# Mutating a nanobody against a DUF4189 protein

The starting design is a 122-residue nanobody that sits against a DUF4189 domain-containing protein from Cognatishimia, mainly through its CDR2 and CDR3 loops. Every structure and effect described here is a computer prediction, not a measurement.

Target: MRLNSAIISLIAFAFFAATPAYSGQCGYKECWGAIGLSRTGDTVVSISHWSEARAFKAAQENCGWNCAEMRTFKNACASIAQGKNGSWTWAKGRDRKDAEQIAHRLCSNQSHACKTLVSACSR

Starting design: QVQLVESGGGSVQPGGSLRLSCVVSGYTFSDLSFGWFRQVPGKGLEWVSGIFKDGSLTYYADSVKGRFTISQDNAKNTVYLQMNSLKPEDTAMYYCAAGDFPFPDPRLYSYWGKGTQVTVSS

The two are predicted to dock like this:
């Protein structure tokens, strides 16, 4: 028994573009960054690397032999704050403001006149 | 507690080779980065080489680049420094140190060995 259909069905070819899992601007599942300070107090940042090692390497190249402090993070924002007594703190956050607020709060627990020195996102 | 124990030092002629070992206990080896430092009596510590925790990055002071090789063996919890083409100016006490990152600044390392002597003389 054969069905003769005179109805021309429009077969819409949906283009199935596989959208990659969004992980921020780097396009990887884990977007690594590094944030730090040099011995002379200069800030160091790298973002959008696919590994901790690459994030560290890029940041270390910016400060060379003057690298002093560093923290790595992934799929987050990070911030460094420093107070008048020279002590510094760092934090991760969901976004830039969140990281800045947390780092500043931690800094205020141990110093005065805390200022954000640097913040960055790698996601 | 973390312990770092260096070995493999000794006396050699100029142009000779030595391999230093640093055996690590009391911590997860793969979570640490390592550095080699050296000290001549009456001088400050000099950074020699560093290795990132996953072994993927190695760093050398200009004075040793091309002659020394840092490496690690995770199965043995050991860091190595292969020293080739040794010179009299390489004579020093050599220290293994561990920290979060392989910085050239010794103040950034949390754990230190007691050192092993290397002497290069004719």

Numbering runs sequentially along each chain, with no antibody scheme. The binder's F52, L57, Y59, F101, P102 and F103 gather around F56 on a target helix, and its K53 forms a salt bridge with helical E52. Binder F101 also reaches the target's strand residues M70 and T72. Along the target's loops, W65 meets the binder's W47 and P104, A68 meets L108, and R39 pairs with D105 while lying near the similarly charged R107. All mutations are in the binder, and the starting design is the first running best.

1. Is the design with F to S at position 101 a poorer binder than the running best? Yes, it is predicted to be poorer. F101 rests against the target's F56, M70 and T72, whereas serine offers only a hydrogen bond to the M70 backbone. Binder D100 gains a salt bridge to target R71, but the new contacts apparently cannot make up for the ring.

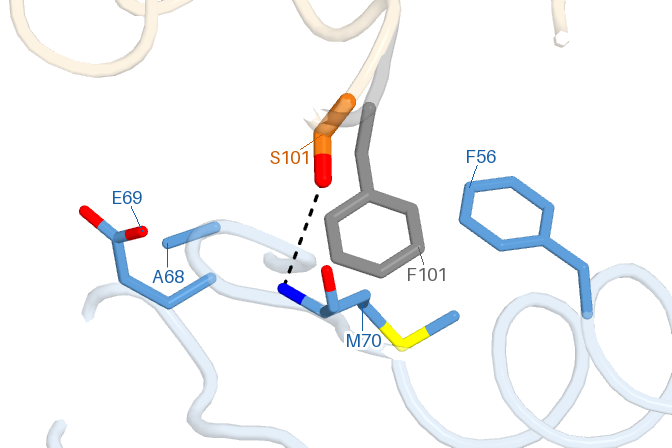
F to S at position 101 near target F56 and M70, with the old binder laid onto the new pose, the old side chain gray, the new one orange and target residues blue. These views use one predicted model apiece and draw its polar contacts as dashes; the discussion ignores those that don't recur across predictions.

2. In which direction does P to G at position 102 push binding? Sharply downward, in the prediction. P102 touches target F56, and with glycine the binder can no longer be placed reliably. Proline restrains a backbone while glycine frees it, so the mutation probably costs CDR3 its shape as well as a contact.

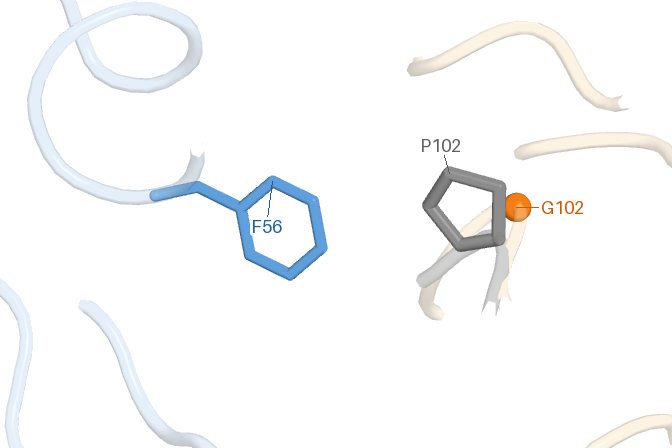
P to G at position 102, beside target F56.

3. With L to E at position 57 and Y to Q at position 59, does the design bind more tightly or more loosely? Far more loosely, as modelled. L57 lies against target A53, F56 and K57, and Y59 against F56; their replacements yield no dependable complex. Polar side chains may cover this largely nonpolar patch poorly, though neither mutation is tested alone.

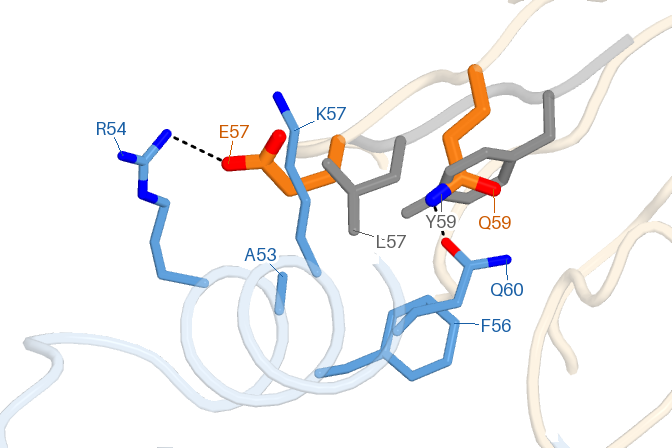
L to E at position 57 and Y to Q at position 59, near target A53, F56 and K57.

4. Does P to V at position 104 make a poorer binder? No, its predicted binding is about equivalent, and the running best keeps P104. Valine preserves the contact with target W65, and its backbone hydrogen-bonds to target Q60, while binder L57 and Y59 lose touch with F56. These gains and losses may cancel.

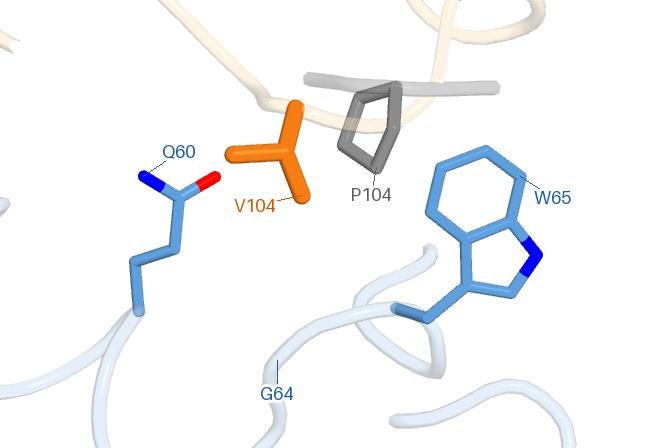
P to V at position 104, near target Q60 and W65.

5. Which way do K to R at position 53 and P to G at position 102 move binding? Steeply downward, by computation. K53 pairs with target E52 and P102 meets F56, but the new design has no trustworthy placement. Glycine alone has a similar effect in design 2, so it is probably enough to explain this one.

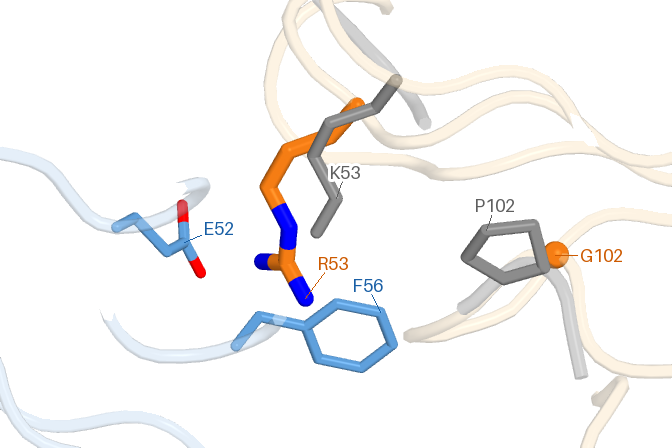
K to R at position 53 and P to G at position 102, with target E52 and F56.

6. Does K to R at position 53, on its own, tighten or loosen binding? Neither; the design is expected to bind about as well, and K53 stays. Arginine keeps the positive charge and the salt bridge to target E52. This supports glycine as the cause of the drop in design 5.

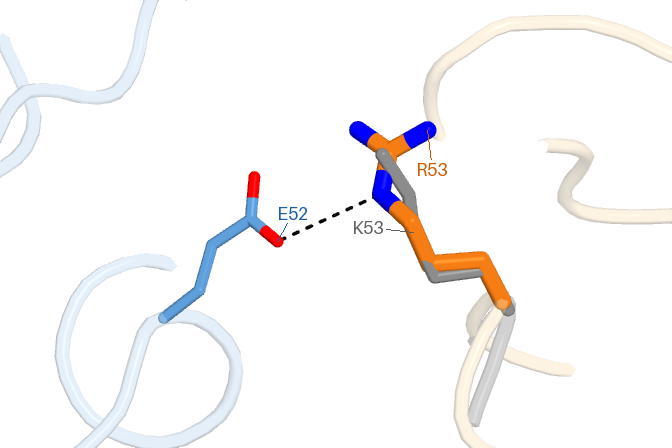
K to R at position 53, beside target E52.

7. Is the design with F to Y at position 101 and R to T at position 107 a poorer binder? No, it is predicted to be better, and it becomes the running best. Y101 keeps the ring's contacts with target F56, M70 and T72, adds R71, and forms hydrogen bonds with T72, including its backbone. T107 makes no lasting contact, but a positive charge is gone from beside target R39. Either the added bonds or the reduced repulsion could help, and both mutations carry forward.

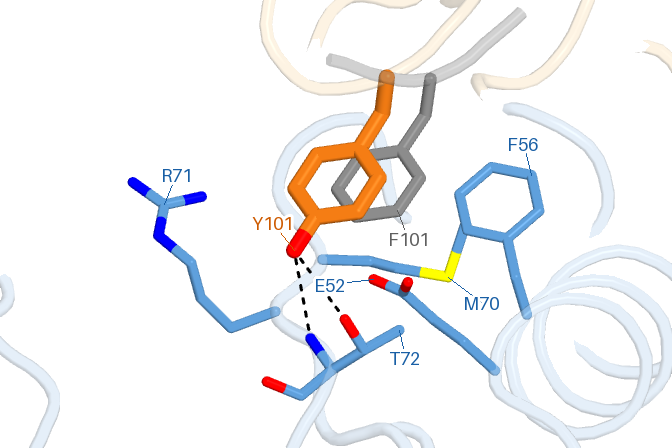
F to Y at position 101, among target F56, M70, R71 and T72.

8. In which direction do Y to I at position 101 and P to L at position 104 push binding? Far downward, according to the prediction. Y101 spans the target's helix and strand while P104 meets W65, and the new design finds no convincing fit. Branched isoleucine lacks tyrosine's flat ring and hydroxyl, which may matter, although leucine could also disturb the loop.

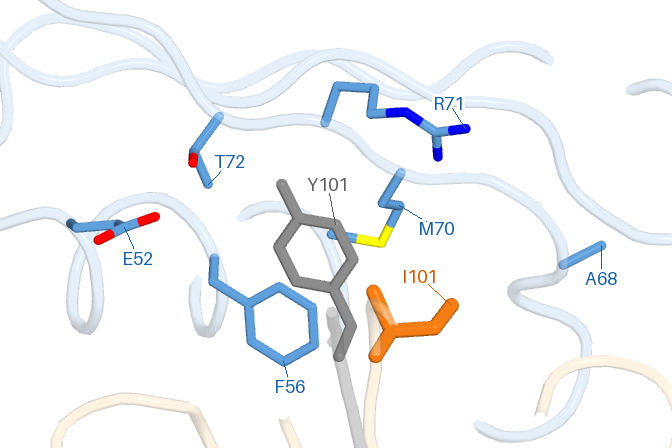
Y to I at position 101, among target F56, M70, R71 and T72.

9. With F to L at position 52 and Y to F at position 59, is binding tighter or looser? Much looser, as computed. In the running best, F52 covers target E52, A53 and F56, and Y59 touches F56, Q60 and W65. With the mutations, the binder's position becomes uncertain. Both look conservative, so ring shape at 52, the hydroxyl at 59, or both may matter.

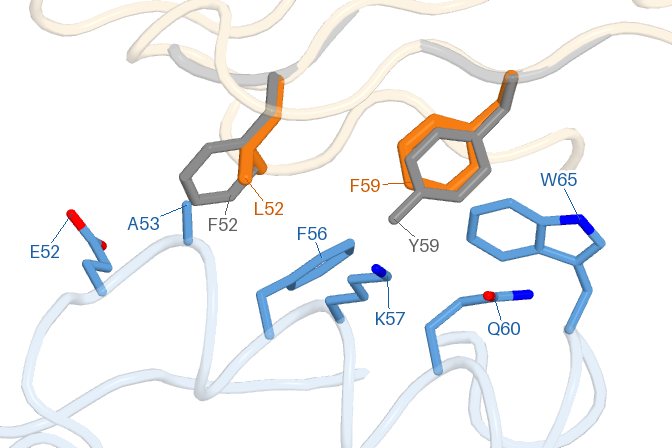
F to L at position 52 and Y to F at position 59, laid onto the earlier design's pose near target E52, F56 and W65.

10. Do F to P at position 103 and D to W at position 105 make a poorer binder? Yes, predicted binding is weaker. F103 touches target F56, W65, A68, E69 and M70, whereas proline reaches only W65. W105 lies against target R39, W65 and A68 but cannot form aspartate's salt bridge with R39, and binder Y101 loses a hydrogen bond to T72. The lost polar interactions may outweigh the tryptophan's added surface.

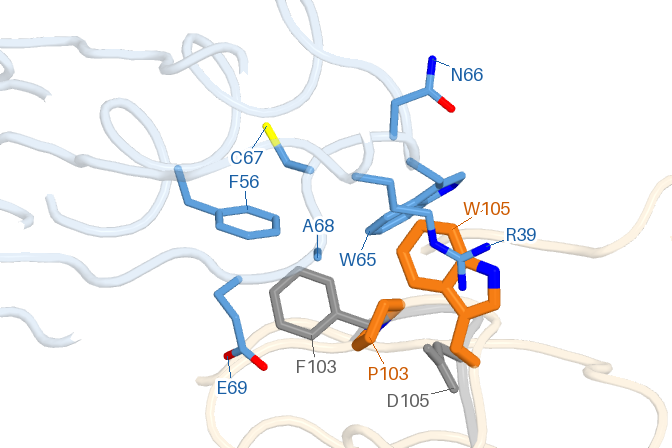
F to P at position 103 and D to W at position 105, near target R39, F56, W65 and A68.

11. Where do K to Y at position 53 and Y to L at position 101 take binding? A long way down, as modelled. The mutations remove both the charge that pairs with target E52 and the tyrosine that bonds to T72, and no reliable arrangement emerges. This pair alone cannot show which loss matters more.

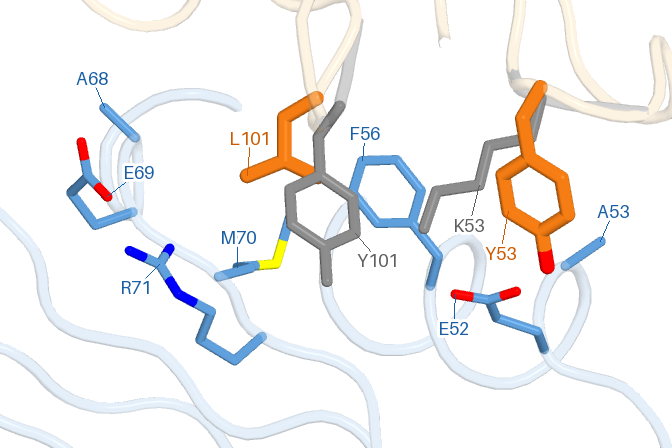
K to Y at position 53 and Y to L at position 101, laid onto the earlier design's pose near target E52, F56 and M70.

12. Does K to Y at position 53 alone give tighter or looser binding? Far looser, in the prediction. K53 lies against target E52 and forms a salt bridge with it, while the tyrosine design cannot be placed with confidence. Since arginine is tolerated in design 6, this position appears to need a positive charge, though the ring's bulk may also interfere.

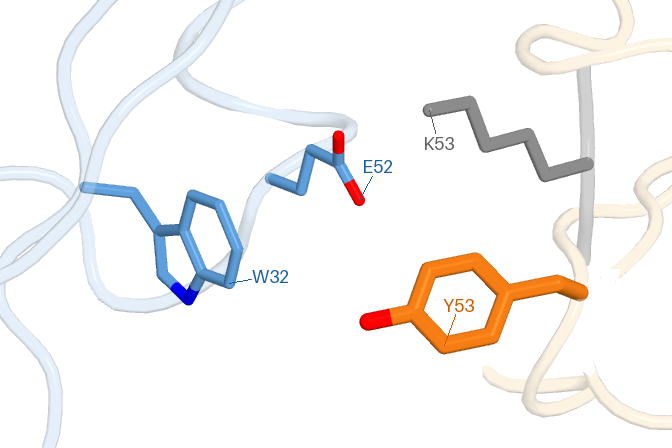
K to Y at position 53, near target W32 and E52.

13. Is the design with F to N at position 103 a poorer binder? No, it is computed to be better, and it becomes the running best, with N103 joining Y101 and T107. Asparagine keeps the contact with target W65 and gives up those with F56, A68, E69 and M70. The contacts do not explain the gain; a small polar residue may simply suit this part of the loop.

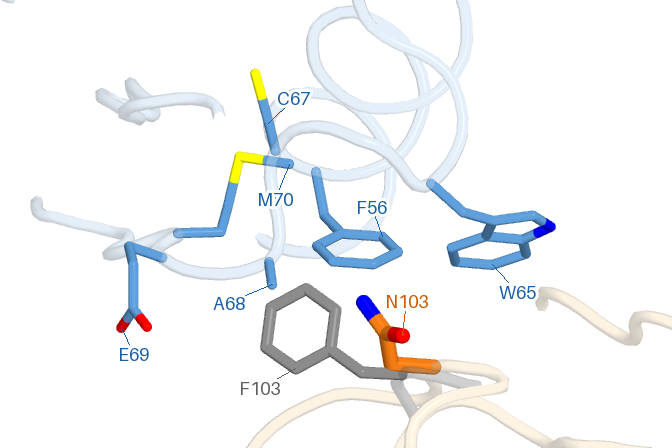
F to N at position 103, among target F56, W65, A68 and M70.

14. In which direction do K to R at position 53 and L to G at position 57 push binding? Strongly downward, by prediction. K53 pairs with target E52 and L57 leans on A53 and K57, but the new design has no clear seat on the target. Arginine alone makes little difference in an earlier background, so the likelier cause is glycine, which removes a nonpolar side chain and may loosen CDR2.

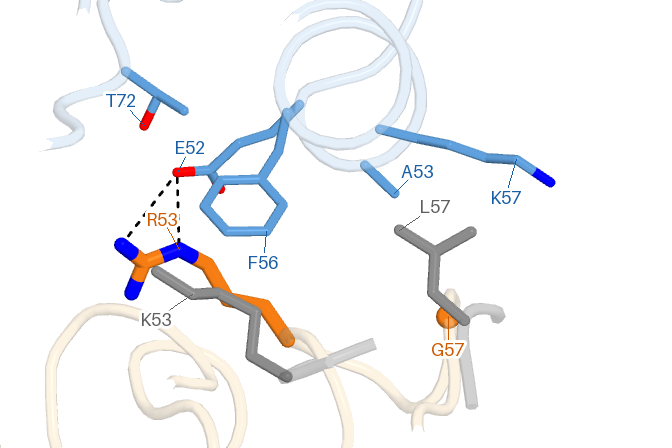
K to R at position 53 and L to G at position 57, near target E52, A53 and K57.

15. With N to Y at position 103 and D to W at position 105, does the design hold more tightly or more loosely? More loosely, as modelled. Y103 keeps target W65, adds E69 and hydrogen-bonds to the M70 backbone, while binder L108 shifts from A68 to E69. W105 trades the salt bridge with target R39 for contact with W65. Design 10 loses the same bridge, which suggests that it matters, although position 105 is never mutated alone.

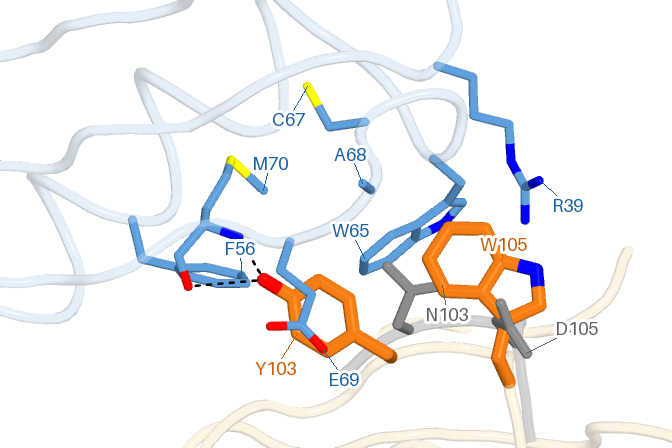
N to Y at position 103 and D to W at position 105, near target R39, W65, E69 and M70.

16. Do D to T at position 54 and P to R at position 104 make a poorer binder? Yes, it is expected to be poorer. D54 only grazes target A53, and threonine makes no consistent contact. R104 still meets target W65, and binder W47 gains contact there, but N103 leaves W65 for a hydrogen bond to the target's C67 backbone, and Y59 loses F56. Replacing proline may rearrange the loop, though an effect from position 54 cannot be excluded.

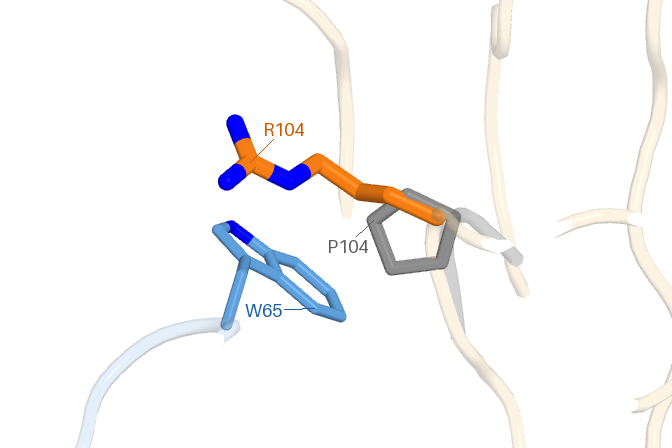
P to R at position 104, beside target W65.

The overall best is design 13, which carries F to Y at position 101, F to N at position 103 and R to T at position 107. It is predicted to bind better than the starting design, with moderate confidence in its modelled interface.

Final design: QVQLVESGGGSVQPGGSLRLSCVVSGYTFSDLSFGWFRQVPGKGLEWVSGIFKDGSLTYYADSVKGRFTISQDNAKNTVYLQMNSLKPEDTAMYYCAAGDYPNPDPTLYSYWGKGTQVTVSS

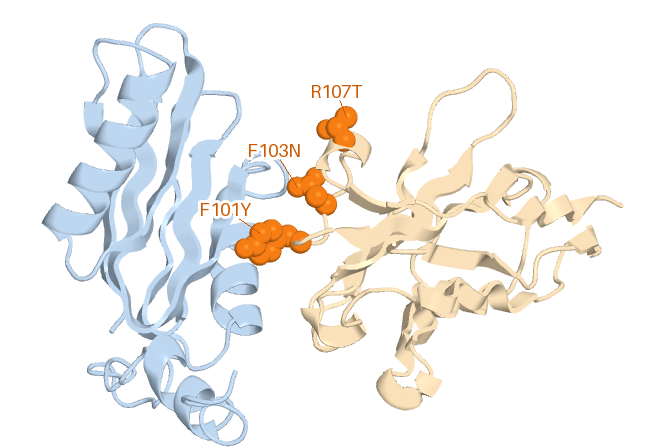
The whole final complex, with the target pale blue, the binder pale orange and the side chains that differ from the start as orange spheres.

Against this target, the predictions favor a binder that surrounds helical F56 with rings and pairs charges with E52 and R39. In CDR2, they favor keeping F52 and Y59, a nonpolar side chain such as leucine at 57, and lysine or arginine at 53, although the evidence for 52, 57 and 59 comes from paired mutations. In CDR3, they favor an aromatic ring at 101, with tyrosine able to bond to target T72, and proline at 102. Beside target W65, asparagine suits 103, and proline or valine suits 104. Near target R39, an acidic residue at 105 and a neutral one at 107 appear preferable, though neither is tested alone.

The predictions argue most directly against glycine at 102, tyrosine at 53 and serine at 101. Less directly, they discourage aliphatic residues at 101, glycine or glutamate at 57, arginine at 104 and tryptophan at 105.